Nanobody replacements against a bacterial cupin type-2 domain-containing protein

A tyrosine on a strand of the target, a bacterial cupin type-2 domain-containing protein, offers a binder its backbone for hydrogen bonding, amid a short stretch rich in aromatic rings and prolines. All structures and binding outcomes here are computer predictions, not measurements.

Target sequence: MVNDPRIKIERWGSGSNEPLSEAALVKLLERQGYRCTRYTYPAGTYFPEHSHDVDKVDAVLKGRFKISLYGESVILMAGDYIYIPAKTTHSAEVIGNESVVSIDAVK

Starting nanobody: QVQLVESGGGLVQAGDSLRLSCAASGRTSSLATMAWFRQAPGKEREFVAAIMLKHGGLYYADSVRGRFTISKDNAKNTVNLRMNSLKSEDTAIYYCAARTVPYNPDLENEDKYDYWGQGTQVTVSS

Structure prediction before any mutation:
Amino acid sequence: MVNDPRIKIERWGSGSNEPLSEAALVKLLERQGYRCTRYTYPAGTYFPEHSHDVDKVDAVLKGRFKISLYGESVILMAGDYIYIPAKTTHSAEVIGNESVVSIDAVK
Amino acid sequence: QVQLVESGGGLVQAGDSLRLSCAASGRTSSLATMAWFRQAPGKEREFVAAIMLKHGGLYYADSVRGRFTISKDNAKNTVNLRMNSLKSEDTAIYYCAARTVPYNPDLENEDKYDYWGQGTQVTVSS
């Protein structure tokens, strides 16, 4: 479990029988007001500390995506998505030997 | 449409640092990735480092990880390669390359890069 209460991670499938898919996850995030773009990052890709002026969600469809914020790190796998509020400093890294397929959702 | 011009190459001693720059001009808003490749004498051209321009994602060849840093300067529309702890095996012509193919993980494949600079020579004497 994460220690910081500001870290908000959700997992696909809670309260629903719909299987995980890109289309389903995009539809869920679009209903929340996000614009979604699919990205694929090779193993070993590193995103140095940065922030955005908009709220965003990183949602993982494949691979292991490590997100670090608020002094701790979390590993997202298929079906996990994390809410990152505007102006929140974070970093990320593709870990393991597979690419990450991610939905980048921004408001 | 896009032109890339490298600068900063030269002759240095092993252990030295050197900074390469790649200036991009033309329709640069269409670029998704910029990368550095290098070709040593008698060898095939090899990948060095890439930066994904929209999100700032960084990717390095194992041989340079920890010693080289790729970065971008948006104000000058340039991508830089800072090379620390240089070794004789880093001797090569360094090429800047760019591609418009969005979000493809195959960053090391030179065939995926649409634009290439002329190259700048780096020579590291032992």

Numbering is sequential along each chain, with no antibody scheme. In the binder's CDR2, L58 pairs backbone to backbone with that tyrosine, target Y46, and rests on target P48. Binder K54 and H55 hydrogen bond to target Y39, M52 lies against target Y41, P42 and T45, and Y59 meets target P42. From CDR3, P105 contacts target T40 and L107 contacts target P42. Replacements are always in the binder, and each mutant is made from and compared with the template, the best design so far.

L58M/P105D/L107F changes the residues lying on target P48, T40 and P42, respectively. Computed binding goes down, and the template stays. The mutant has no reliable pose, so contacts cannot show which replacement is responsible.

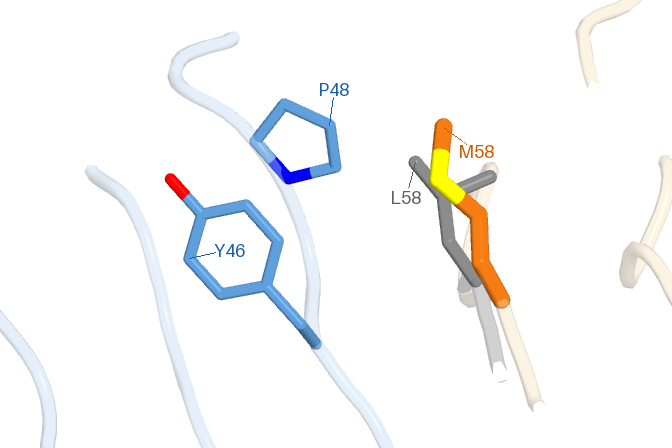
L58M beside target Y46 and P48, with the old side chain gray, the new one orange and target residues blue. Throughout, dashed lines are the polar contacts of just the one model drawn; the text goes by what most predictions agree on, which may be fewer bonds.

G57S replaces a CDR2 glycine that only grazes target T45, Y46 and F47. It is predicted to be strongly deleterious and is dropped. No dependable complex emerges. The loop may need a backbone shape that favors glycine, or may lack room for even a small side chain next to the target strand.

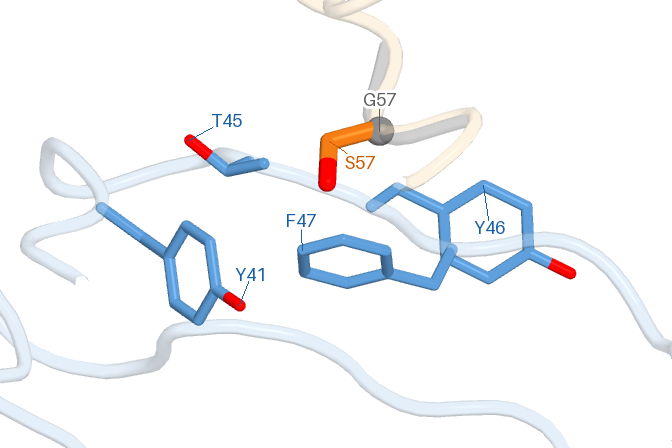
G57S laid onto the template's pose, with target Y41, T45, Y46 and F47.

G57L/Y59L/L107Y alters the same glycine and two residues that sit against target P42. The mutant is expected to be a much weaker binder and is not kept. Its placement is uncertain. Losing the glycine could be enough, as with serine, though the other replacements may contribute.

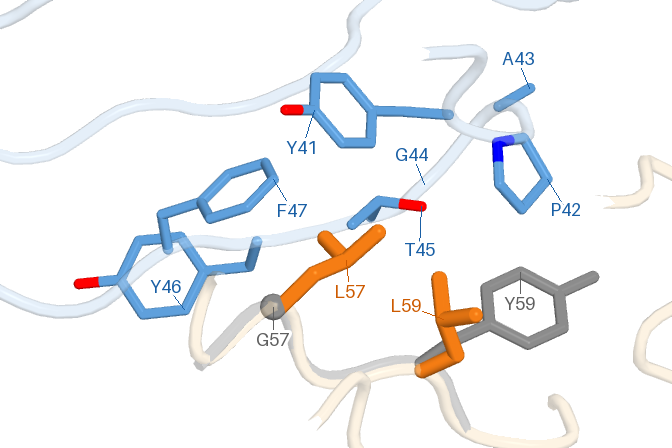
G57L and Y59L laid onto the template's pose, with target residues Y41 through F47.

In H55Y/Y59V/P105M, the old histidine hydrogen bonds to target Y39 and lies against it and F47, while the other two residues contact target P42 and T40. Computed binding falls, leaving the template unchanged. There is no trustworthy pose from which to read a cause.

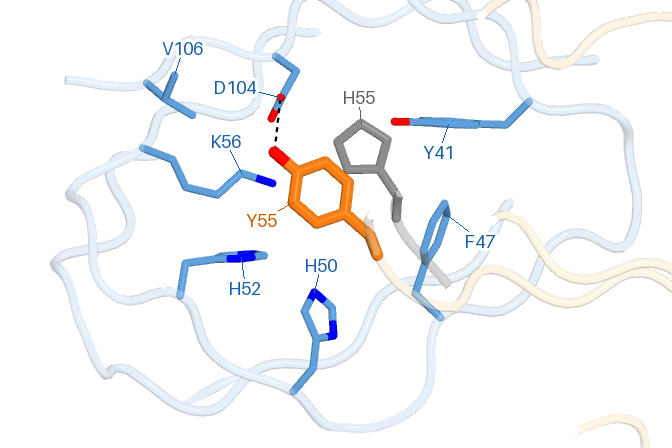
H55Y with target Y41, F47, H50, H52, K56, D104 and V106.

H55Q/Y59L/P105D changes the same positions, facing target Y39 and F47, P42, and T40. Computed binding goes up greatly, and this becomes the template. Q55 rests on target Y39 without the former hydrogen bond, L59 reaches target P42 and G44, and D105 stays on target T40, while binder M52 leaves target P42. A flexible, neutral glutamine may fit beside the aromatic rings better than histidine, but no replacement is isolated here.

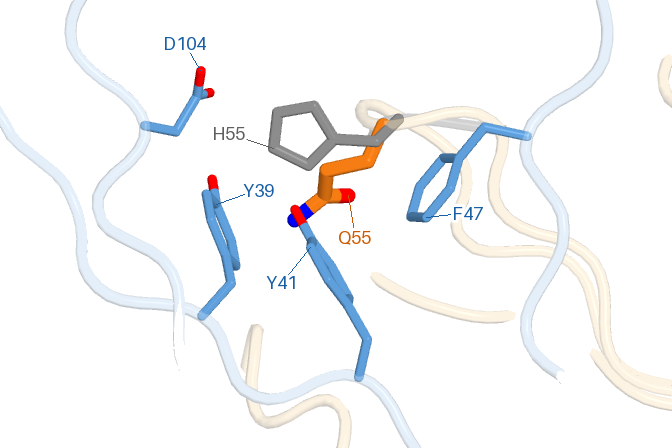
H55Q with target Y39, Y41, F47 and D104.

Q55I/L59S/N104K replaces the glutamine on target Y39, the leucine on target P42 and G44, and a CDR3 asparagine that skims target Y39 through P42. The set is predicted to be highly deleterious and is discarded. The binder cannot be placed with confidence. Serine would offer the proline less nonpolar surface, which is one possible cause among several.

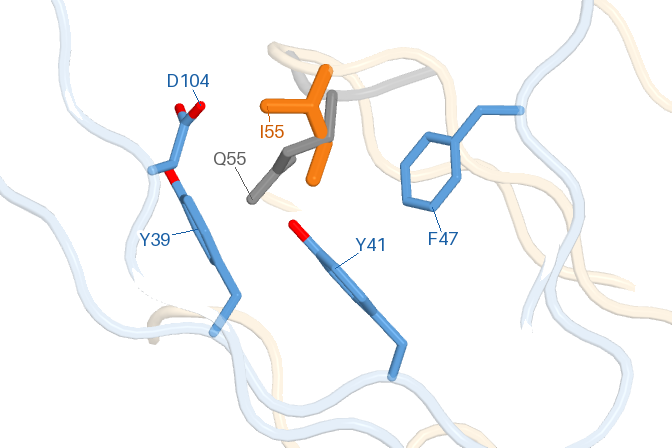
Q55I with target Y39, Y41, F47 and D104.

G57D/L59I/N104T involves that leucine and asparagine again, plus the glycine near target T45 through F47. Computed binding drops sharply, so the template holds. The pose is unresolved, but the result agrees with the earlier losses on replacing G57.

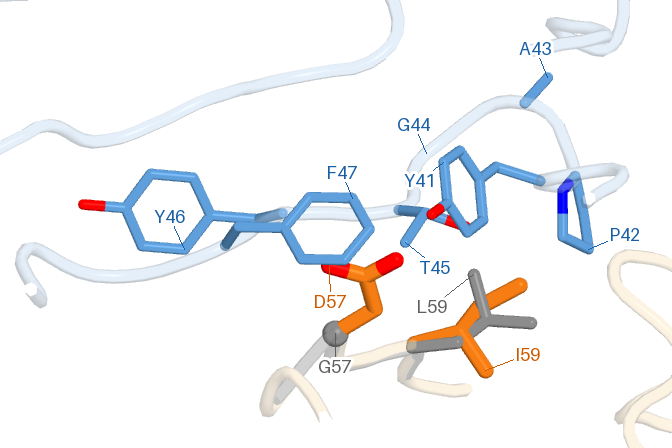
L59I and G57D laid onto the template's pose, with target residues Y41 through F47.

L59Y returns the leucine on target P42 and G44 to tyrosine. This is predicted to be beneficial and is carried forward, making the template H55Q/P105D relative to the start. Y59 contacts target P42 and gives up G44. Aromatic rings stack well on proline, which probably outweighs the wider reach of leucine. The earlier gain therefore seems to have come despite Y59L.

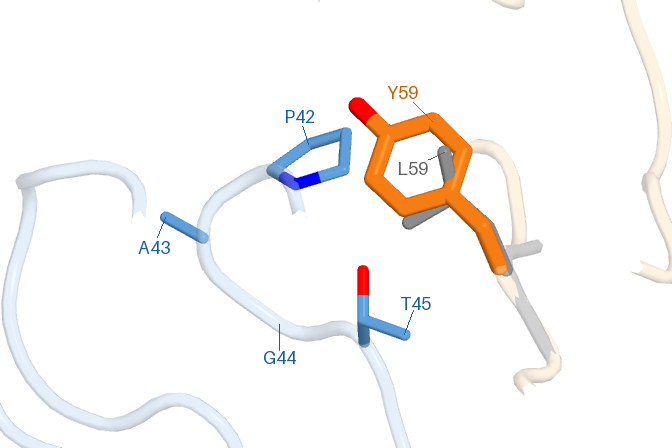
L59Y with target P42, A43, G44 and T45.

L58F changes the residue that pairs with the backbone of target Y46 and leans on P48. A much weaker binder is expected, and leucine stays. Yet F58 keeps both interactions and adds packing against target Y46, while binder Q55 gains target F47. These contacts do not explain the loss; the larger, stiffer ring may strain the fit.

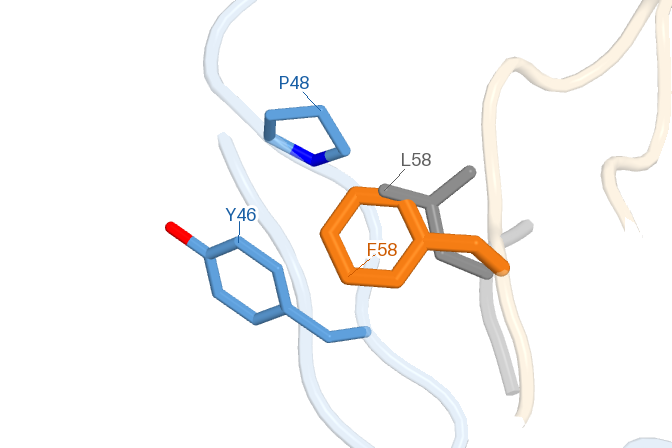
L58F with target Y46 and P48.

P102D/D105P/E108G lies wholly in CDR3, and of the old residues only D105 has a steady partner, target T40. Computed binding decreases, and the mutant is set aside. P105 keeps that contact, D102 brushes target Y39, G108 has no lasting contact, and binder M52 loses target T45. Moving a proline and adding a glycine may change the loop's preferred shape.

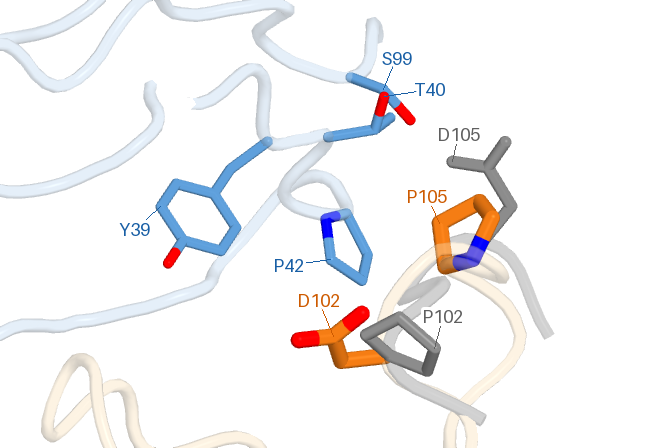
D105P and P102D with target Y39, T40, P42 and S99.

R99L/D105P/L107Y replaces a CDR3 arginine with no stable target contact and the residues on target T40 and P42. The combination is predicted to be deleterious and is not adopted. L99 is likewise unengaged, Y107 holds target P42 and binder Y103 gains target T37, but P105 hardly reaches target T40. The loop may have shifted into a poorer fit.

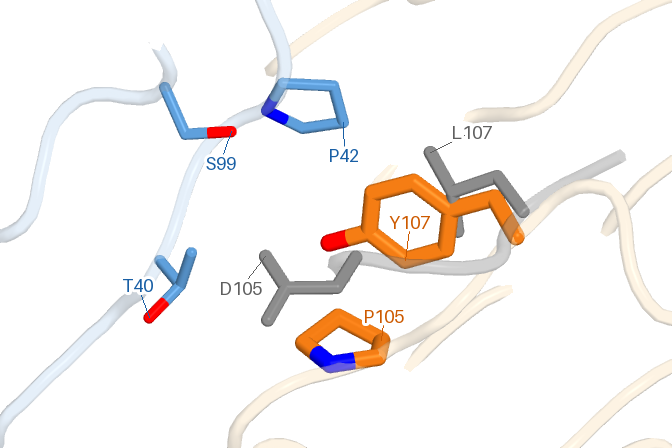
L107Y and D105P with target T40, P42 and S99.

L58T/Y59G/D105S changes the residues on target Y46 and P48, P42, and T40. The mutant is expected to be a far weaker binder, and the template remains. No convincing pose is found. All three side chains shrink, plausibly stripping away the surface that covers the target's prolines.

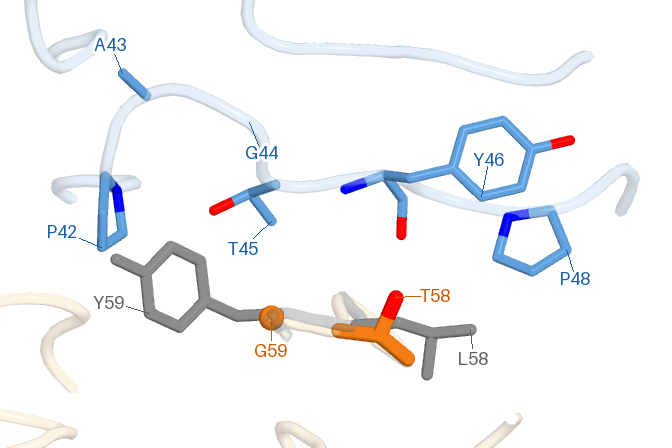
L58T and Y59G laid onto the template's pose, with target P42 through Y46 and P48.

In Y59M/N104F/D105Q, the old tyrosine sits on target P42, the asparagine lightly touches target T40 through P42, and the aspartate meets target T40. Computed binding goes down, and nothing is retained. M59 spreads over target P42, G44 and T45, F104 lies on target Y39 and Y41, and Q105 keeps target T40. Binder Q55 gains a hydrogen bond to target Y39, but L107 leaves target P42. Poorer coverage of that proline may cost more than the new contacts return.

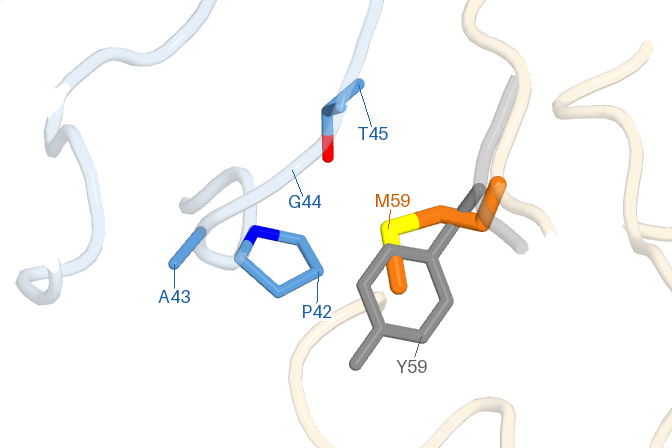
Y59M with target P42, A43, G44 and T45.

G56L/Y59L/D105K replaces a CDR2 glycine that skirts target Y46 through P48, along with the residues on target P42 and T40. It is predicted to be strongly deleterious and goes no further. L56 and K105 have the same partners as before, while L59 contacts target G44 instead of P42. Losing the tyrosine probably hurts, and leucine at 56 may also constrain the turn.

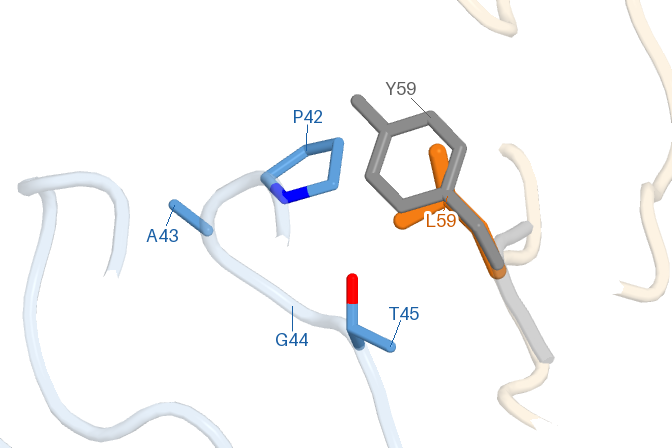
Y59L with target P42, A43, G44 and T45.

G57L/L58D/N104G alters the pair running along target T45 through P48 and the asparagine near target T40 through P42. Computed binding falls steeply, and the template is unchanged. The complex is too uncertain to assign contacts. Both CDR2 positions are sensitive when changed alone, and aspartate would be an unlikely partner for target P48.

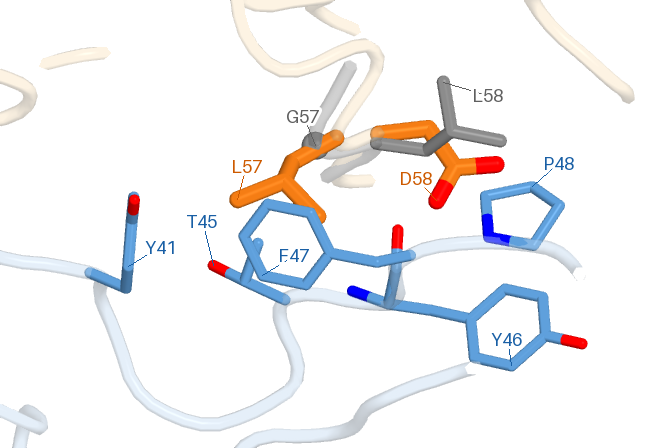
G57L and L58D laid onto the template's pose, with target Y41 and T45 through P48.

A32V/V101R/D105P changes a CDR1 alanine and a CDR3 valine, neither in steady contact, and the aspartate on target T40. The mutant is expected to be a stronger binder and becomes the template. V32 and R101 also lack steady contacts, and P105 rests on target T40. The unchanged binder Y103 now lies against target Y39 and hydrogen bonds to the backbone of target T40, suggesting an indirect effect on CDR3 shape. D105P also occurs in two losing mutants, so it cannot simply take the credit.

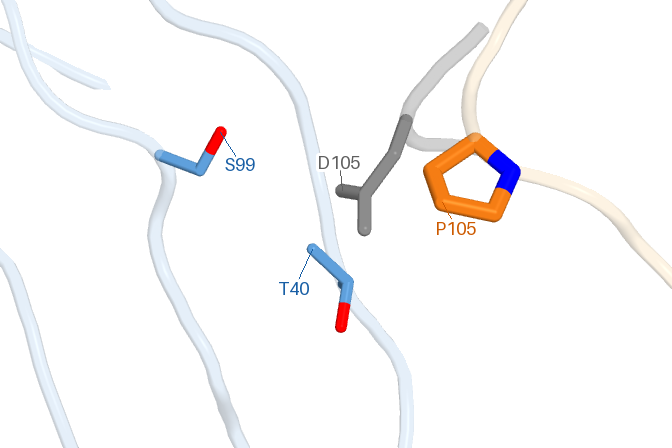
D105P with target T40 and S99.

M52F/K54W/Y59H replaces the methionine on target Y41 and T45, a lysine now only glancing off target Y39, and the tyrosine on target P42. Computed binding goes down greatly, and the mutant is rejected. The binder docks differently: F52 meets target F47, P48 and H50, and H59 hydrogen bonds to the backbone of target E49. W54 covers target Y39, Y41, P42, T45 and F47, with its backbone hydrogen bonded to Y39. The bulkier rings may not fit the original arrangement.

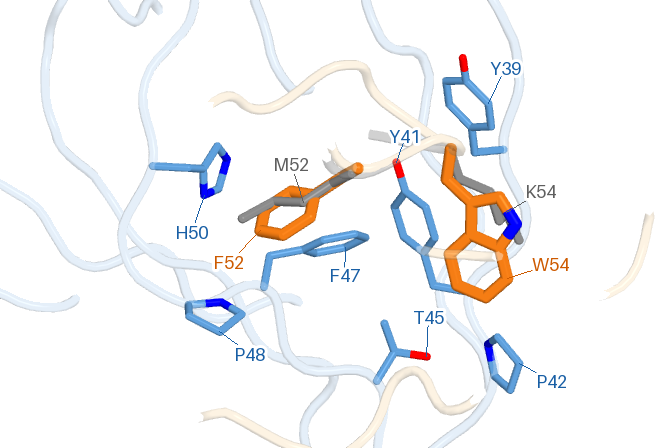
M52F and K54W, with the old binder laid onto the new pose, beside target Y39, Y41, P42, T45, F47, P48 and H50.

Q55E changes the glutamine that now lies against target Y39 and Y41. The replacement is predicted to be strongly deleterious, and glutamine stays. E55 touches the same rings, but binder Y103 loses its packing on target Y39. Since the two side chains are nearly alike in shape, the likely cost is taking a negative charge out of water and placing it against aromatic surface.

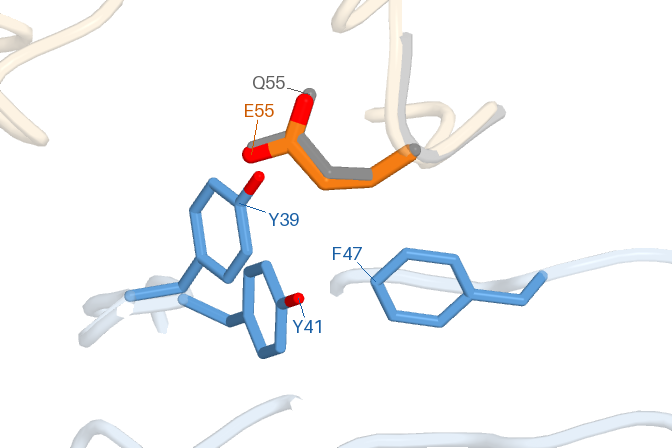
Q55E with target Y39, Y41 and F47.

The best design overall carries A32V/H55Q/V101R, with positions 59 and 105 back at their starting residues. It is expected to be a much stronger binder than the start, and its interface is modelled with confidence.

Final nanobody: QVQLVESGGGLVQAGDSLRLSCAASGRTSSLVTMAWFRQAPGKEREFVAAIMLKQGGLYYADSVRGRFTISKDNAKNTVNLRMNSLKSEDTAIYYCAARTRPYNPDLENEDKYDYWGQGTQVTVSS

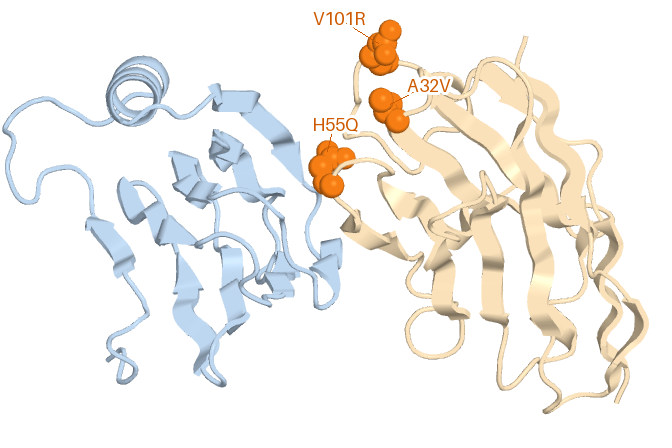
The final complex, with the target pale blue, the binder pale orange and side chains that differ from the start as orange spheres.

The predictions favor a binder that covers target Y39 through P48 with uncharged side chains and hydrogen bonds to its backbone. In CDR2, single replacements support glutamine over glutamate at 55, against target Y39 and Y41; glycine at 57; leucine over phenylalanine at 58, at target Y46 and P48; and tyrosine over leucine at 59, on target P42. Binder M52 adds nonpolar packing on target Y41 and T45. In CDR3, the favored arrangement puts aromatic Y103 on target Y39 and the T40 backbone, P105 on target T40 and L107 on target P42, although none is tested alone and aspartate also serves at 105.

The predictions disfavor a side chain at 57, a negative charge at 55, a bulky ring at 58 and loss of the tyrosine at 59. Added contacts can accompany weaker computed binding, so preserving the fit of both loops appears to matter more than touching more of the target.